Student: How does a binder satisfy the backbone hydrogen bonds of an exposed strand while covering the greasy, charge-rimmed patch beside it? That is the problem posed by this archaeal MTH1187 family thiamine-binding protein.

The target is: MYIGFLIVSPLDKGPSLSRYVKKAVEAVRSSGLEYQVTPMGTVIQSEKLDDIFQCAKAAVEAVRNEGSDRISLTLKVDIRYDRDISMSSKLRSIDEA

The starting 90-residue minibinder is: MKVTIELEVPSSATKEQAKELLKLAIKTAKELVEEAEDDPEASYRVRLFKDGENIFEIEFDAKGNVLSSYVKADDLDEDDYAYIVGEAIN

Structure prediction before any mutation:
């Protein structure tokens, strides 16, 4: 199980970035992966690491297609080798503490 | 274009698992920077943490030159480094 945290943003645009962030999120939704949008970035989940990486590439391309020439990608991947890890399991743990 | 990929693995991860994850992450980051078409300020960085400890890090410029690297010798040796970095170096 792989849990990714994805931040994609333009480096060459003004203070109004929501237009580009929306396009990145649309790309994530279209990937078909389990995902959750947060104020700081987008959480994605897959049984295959390559799915995480391809989703990140699609998000970057979406921002580029919206007109950004200089893009920042930050991707953190948490690698778990057991079957009990999921976005809901992780969030429930935090809430119960 | 700036790319940062950070990988967090459990303490149970083997050396061979870490090497394959790093190789794939570096390849992915390099491909993203190459698709950015002639951005001389582009760079990419890959880091791996094992049980919260940074055991590998590398940063490349747009041309594939190594800007910085770090390997924790107890976990990965010079042959491992060469395998991980392989074709990413110009």
């Amino acid at each position: 199980m792989y849990i990714g945290f994805l931040i994609v943003s333009p480096l060459d645009k003004g203070p109004s970035l929501s237009r580009y962030v929306k396009k990145a999120v649309e790309a994530v939704r279209s990937s078909g992966l389990e995902y959750q949008v947060t104020p700081m970035g987008t959480v994605i989940q897959s049984e295959k690491l390559d799915d995480i990486f391809q989703c990140a590439k699609a998000a970057v391309e979406a921002v580029r297609n919206e007109g950004s020439d200089r893009i920042s990608l930050t991707l953190k991947v948490d690698i778990r080798y057991d079957r009990d890890i999921s976005m809901s399991s992780k969030l429930r743990s935090i809430d119960e503490a | 274009m700036k790319v940062t990929i950070e990988l967090e693995v459990p303490s149970s991860a083997t050396k061979e698992q870490a090497k394959e994850l790093l190789k794939l992450a570096i390849k992915t980051a390099k491909e993203l920077v190459e698709e950015a078409e002639d951005d001389p300020e582009a760079s990419y960085r890959v880091r791996l943490f094992k049980d919260g400890e940074n055991i590998f890090e590398i940063e490349f410029d747009a041309k594939g030159n190594v800007l910085s690297s770090y390997v924790k010798a107890d976990d990965l040796d010079e042959d491992d480094y060469a395998y991980i970095v392989g074709e990413a170096i110009n």

Tutor: The binder's first strand pairs with target I71 through I79, and its first helix lies against target L49, F53 and K57. All structures and outcomes here come from computational prediction, not from an assay. Each step is made from, and compared with, the best design so far, called the reference.

Student: What does E8→K + A13→P do? Binder E8 pairs its backbone with target V77 and I79, and loop residue A13 grazes target Y81.

Tutor: Predicted binding is weaker. K8 keeps the pairing and P13 rests on target Y81, so the contacts don't explain the loss.

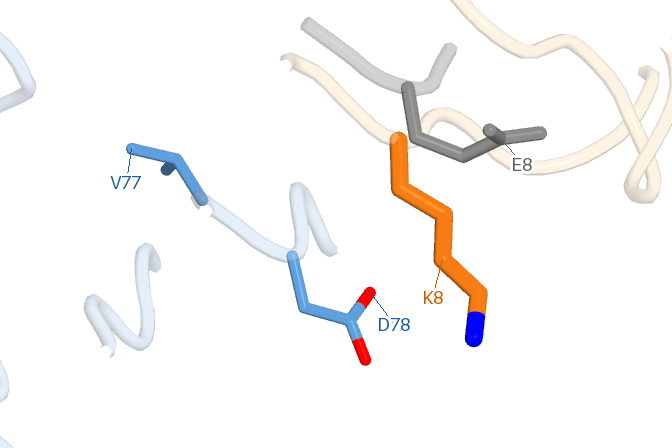
E8→K near target V77 and D78, with the old side chain gray, the new one orange and target residues blue. These views use one predicted model apiece and draw its polar contacts as dashes; the description keeps to bonds found in a majority of the models.

Student: And A25→L + E31→L? In the helix, A25 sits against target F53 and E31 forms a salt bridge with target K57.

Tutor: This is predicted to destabilize the complex greatly. L25 still meets target F53, but binder I5 no longer does, and the bridge disappears. Crowding, the lost charge pair or both could be responsible.

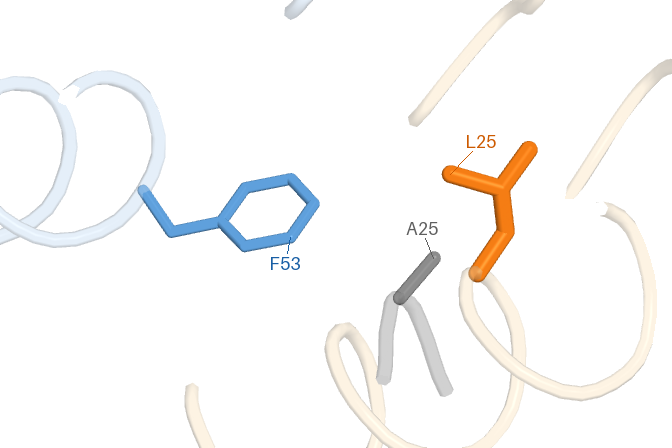
A25→L beside target F53.

Student: What about V9→W + S12→V? Strand residue V9 touches target I79, while loop residue S12 has no steady partner.

Tutor: Predicted binding is far weaker. W9 finds no lasting contact, and V12 only brushes target I79, which loses binder L7 and its backbone bond to binder E8. The strand's end seems to loosen.

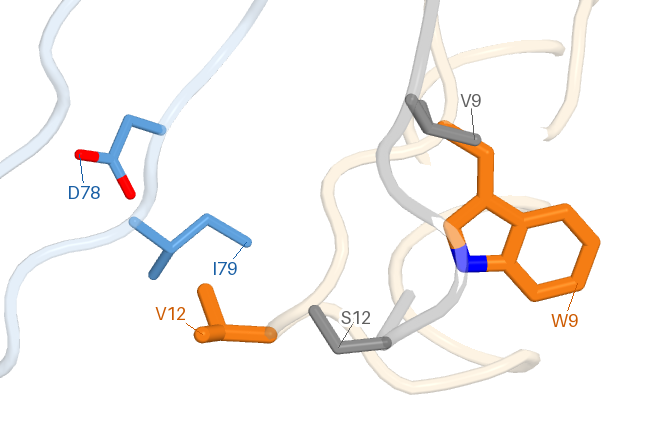
V9→W + S12→V near target D78 and I79, with the old binder laid onto the new pose.

Student: Take K2→Q + E6→Q. K2 pairs with target I71 and L73; E6 pairs with target L75 and V77 and leans on K76.

Tutor: These swaps are predicted to be harmless, and the reference stays. The pairing survives, Q2 reaches target L11, and binder E8 takes over contact with target K76. The backbone probably matters more here than either charge.

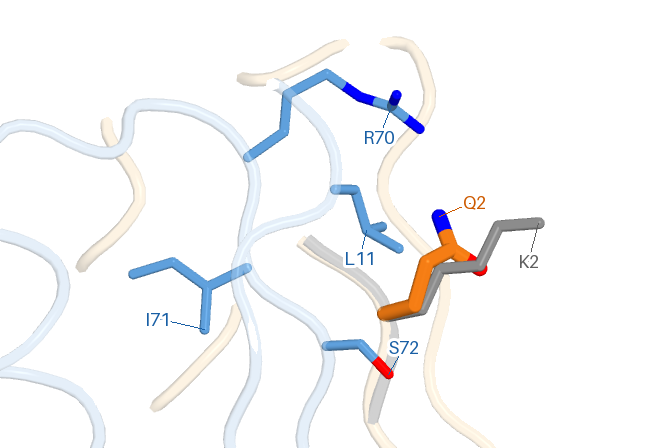
K2→Q among target L11, R70, I71 and S72.

Student: How about E6→D + A13→V, beside target K76 and Y81 respectively?

Tutor: Predicted binding is essentially unchanged. D6 keeps the glutamate's contacts, while V13 leaves target Y81, suggesting that this faint touch is dispensable.

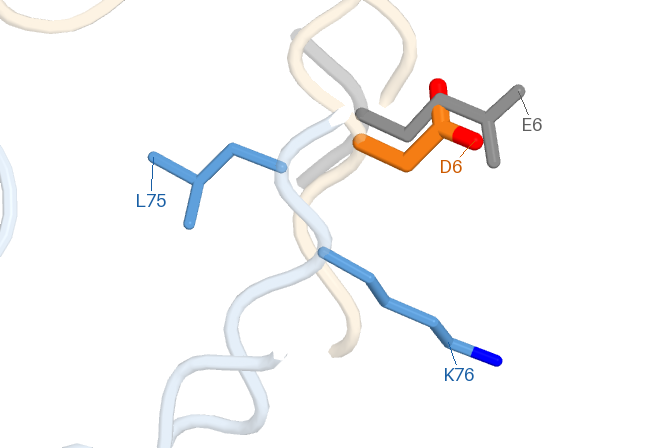
E6→D beside target L75 and K76.

Student: What happens with E6→P + L24→G? E6 is in the paired strand, and helix residue L24 covers target L49 and F53.

Tutor: The step is predicted to be very harmful, and no reliable bound arrangement emerges. Proline lacks the backbone NH used in strand pairing, and glycine removes a hydrophobic side chain, so either could be the cause.

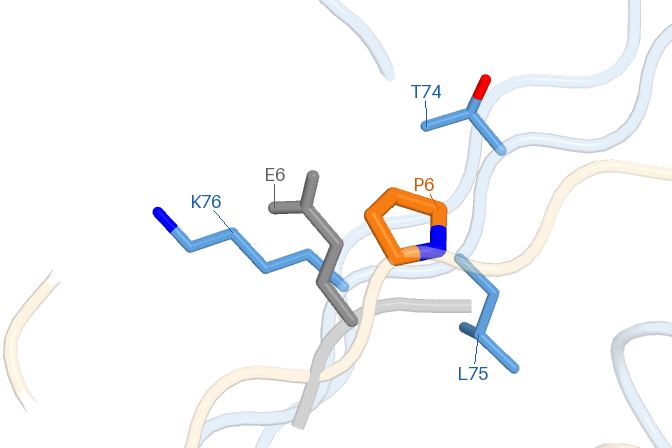
E6→P near target T74, L75 and K76.

Student: And V9→W + L24→F, where valine meets target I79 and leucine meets target L49 and F53?

Tutor: That is predicted to destabilize the complex. F24 adds target D50, but W9 again has no steady partner. The binder shifts, losing backbone bonds from its K2 to target L73 and its T4 to target L75. Tryptophan is the shared suspect, though it is never tried alone.

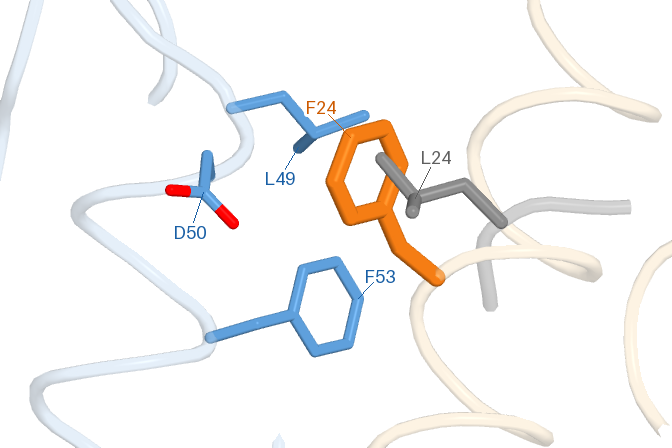
L24→F against target L49, D50 and F53.

Student: What of L7→K + E31→W? Strand residue L7 nestles against target V77 and I79, and E31 bridges to target K57.

Tutor: Predicted binding is much weaker, and the binder cannot be placed with confidence. Burying a charge among hydrophobic residues is probably costly, and tryptophan cannot make the salt bridge.

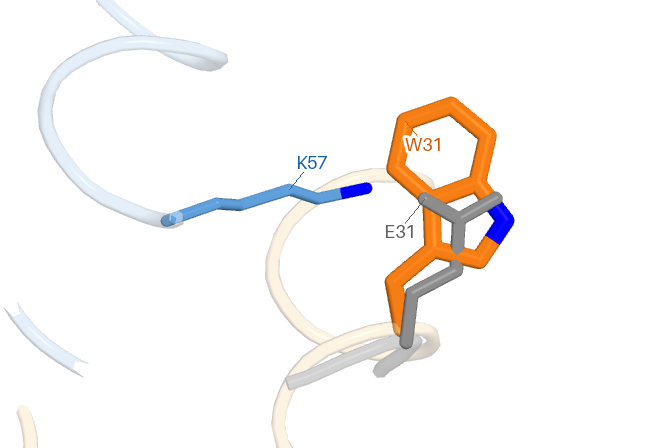
E31→W near target K57, with the variant laid onto the earlier design's pose.

Student: Suppose it is L7→V + A25→W, changing the residues on target V77 and I79, and on F53.

Tutor: A large destabilization is predicted. W25 reaches target I52, F53, L75 and V77, but V7 loses its contacts and binder I5 leaves target F53. The big ring may displace the strand's own packing, and valine may be too short.

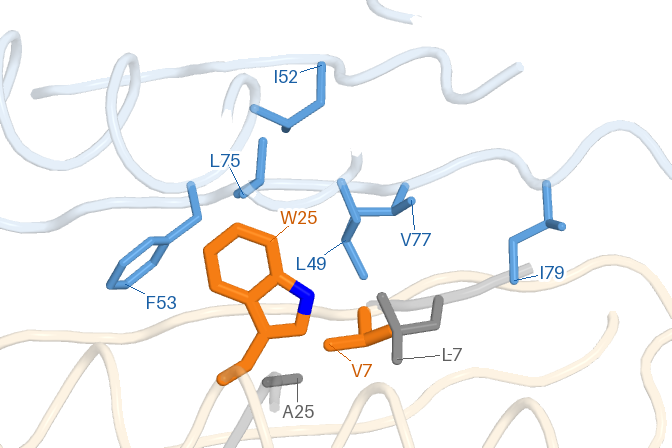
L7→V + A25→W among target L49, I52, F53, L75, V77 and I79.

Student: What about E8→H + E41→D? E8 pairs with target V77 and I79, and loop residue E41 bridges to target R70.

Tutor: Together they are predicted to be harmless. H8 keeps the pairing and adds target K76, while the shorter D41 hardly reaches target R70. A gain and a loss might cancel, or both might be small.

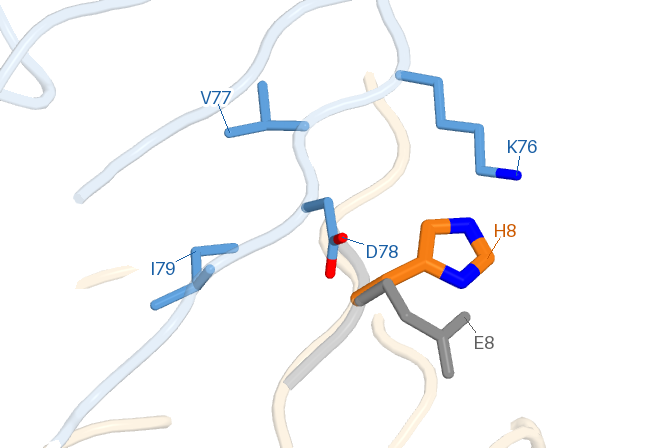
E8→H beside target K76, V77, D78 and I79.

Student: And K2→Y + A13→V, at the pairing with target I71 and L73 and the light touch on target Y81?

Tutor: Little changes in predicted binding. Binder Y2 stays paired, meets target L11 and hydrogen-bonds to target R70, and this time V13 rests on target Y81. These peripheral contacts apparently add little.

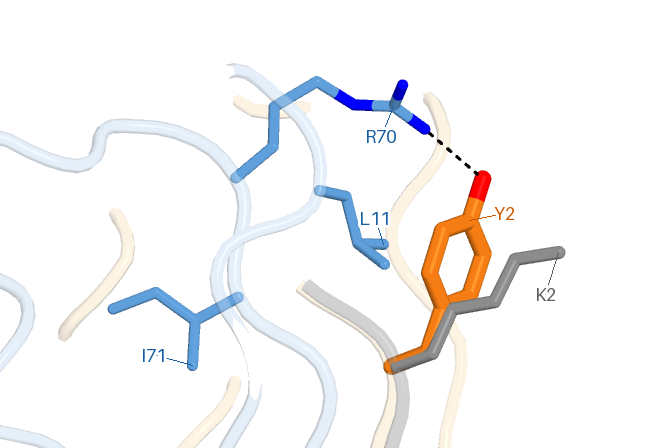
K2→Y near target L11, R70 and I71.

Student: How does L7→F + L24→Y fare? Between them, those leucines cover target V77, I79, L49 and F53.

Tutor: It is predicted to be harmless, so the starting design remains the reference. F7 touches all four, and Y24 keeps its predecessor's contacts while hydrogen-bonding to target D50. The patch seems to have room for aromatic rings at these positions.

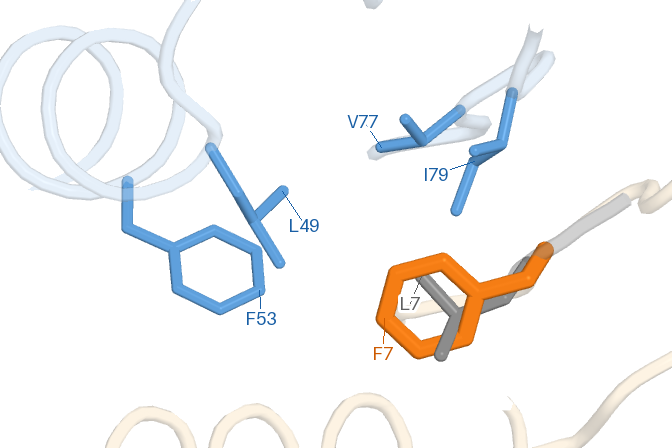
L7→F among target L49, F53, V77 and I79.

Student: What about V3→F + E6→Y in the strand? V3 skims target L73, and E6 pairs with target L75 and V77.

Tutor: Predicted binding is far weaker. F3 lies against target I71 and L73, and Y6 against target T74, but position 6 loses its backbone bond to target V77, and binder L7 leaves target I79. Accommodating the rings may pull the strands apart.

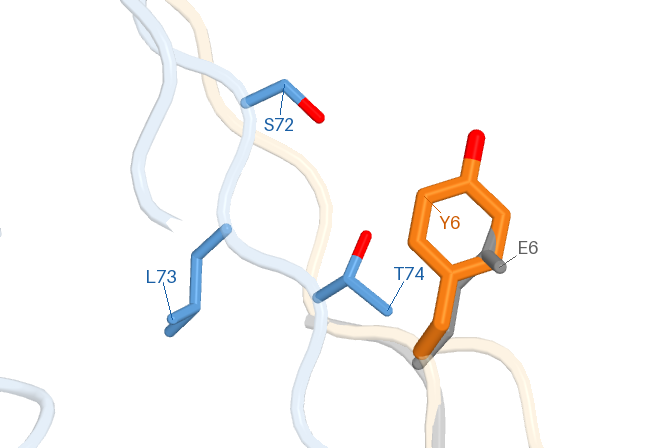
E6→Y near target S72, L73 and T74, with the old binder laid onto the new pose.

Student: And T4→N + E8→H? T4 pairs with target L73 and L75, and E8 with target V77 and I79.

Tutor: This is predicted to stabilize the complex, and both swaps enter the reference. The pairing holds and H8 meets target K76. Binder K2 also gains target L11, and binder D39 bridges to target R70. Removing a negative charge near target D78 might help, but the earlier steps that remove it bring no gain, so neither swap earns sole credit.

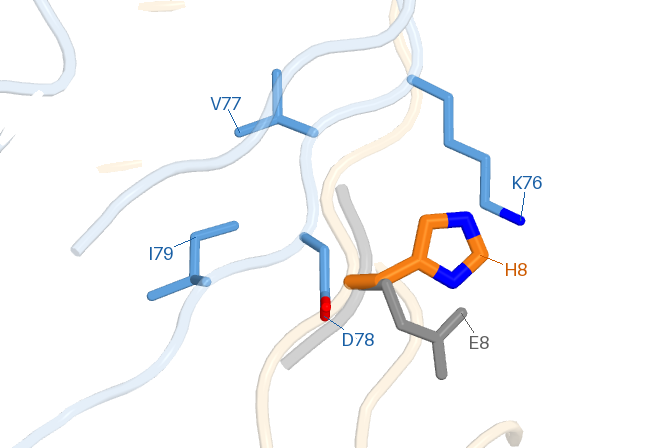
E8→H alongside target K76, V77, D78 and I79.

Student: From there, what does A25→Q + D39→L do? A25 faces target F53, and loop residue D39 has that bridge to target R70.

Tutor: It is predicted to be very harmful, and neither swap is kept. Q25 scarcely meets target F53, and L39 trades the bridge for contact with target D69. Binder I5, A13 and L24 lose target F53, Y81 and D50 respectively. Crowding at position 25 is again plausible, as is the lost charge pair.

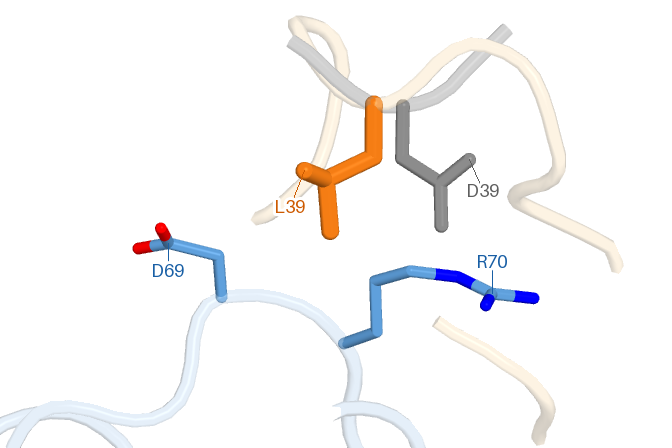
D39→L near target D69 and R70.

Student: What about L21→E + D74→E? Helix residue L21 touches target L49 and I79, while the binder's loop residue D74 has no steady target contact.

Tutor: Predicted binding is stronger, and both swaps carry forward. E21 keeps those contacts and adds packing and a hydrogen bond with target Y81, although binder K2 leaves target L11. Glutamate's methylenes may cover the patch's edge while its carboxylate meets the tyrosine. Binder E74 still has no target partner, but an indirect effect remains possible.

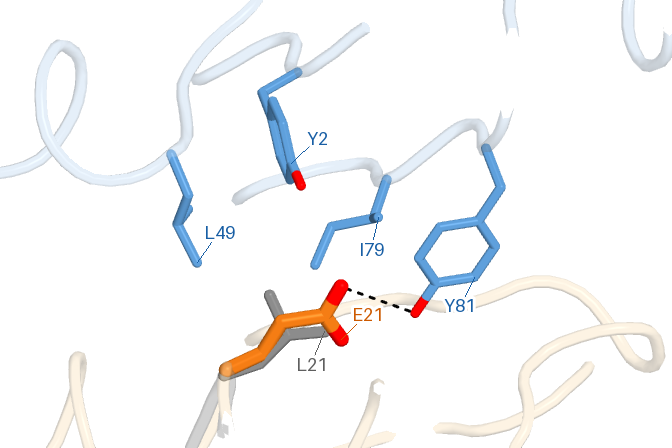
L21→E among target Y2, L49, I79 and Y81.

Student: Which design is best overall?

Tutor: The predictions favor the one carrying T4→N + E8→H + L21→E + D74→E: MKVNIELHVPSSATKEQAKEELKLAIKTAKELVEEAEDDPEASYRVRLFKDGENIFEIEFDAKGNVLSSYVKAEDLDEDDYAYIVGEAIN

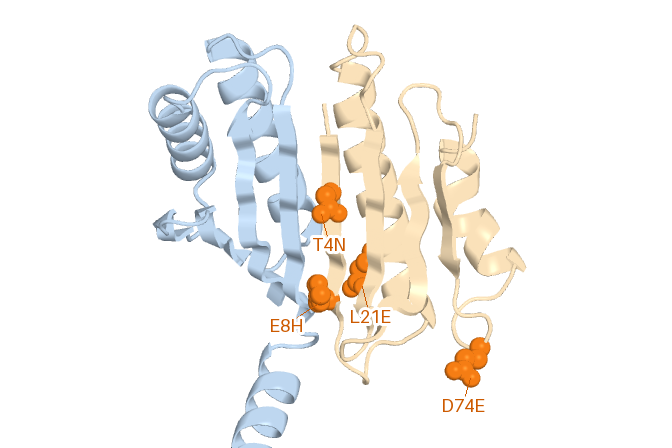
The final complex, with the target pale blue, the binder pale orange and side chains that differ from the start as orange spheres.

Student: So what does this target want from a binder?

Tutor: The predictions favor unbroken backbone pairing from binder positions 2, 4, 6 and 8 to target I71 through I79. Several polar side chains suit those positions, with N4 and H8 favored together.

They also favor hydrophobic cover over target L49, F53, V77 and I79, supplied by binder I5, V9, a small A25, and leucines or suitable aromatics at 7 and 24. At the rim, the best design places binder E21 by target Y81, E31 by target K57 and E41 by target R70.

Because the swaps come in pairs, individual blame is an inference. Still, the predictions argue against proline or tyrosine at binder position 6, phenylalanine at 3, lysine or valine at 7, tryptophan at 9, glycine at 24, larger residues at 25, and hydrophobic replacements for the acids at 31 and 39.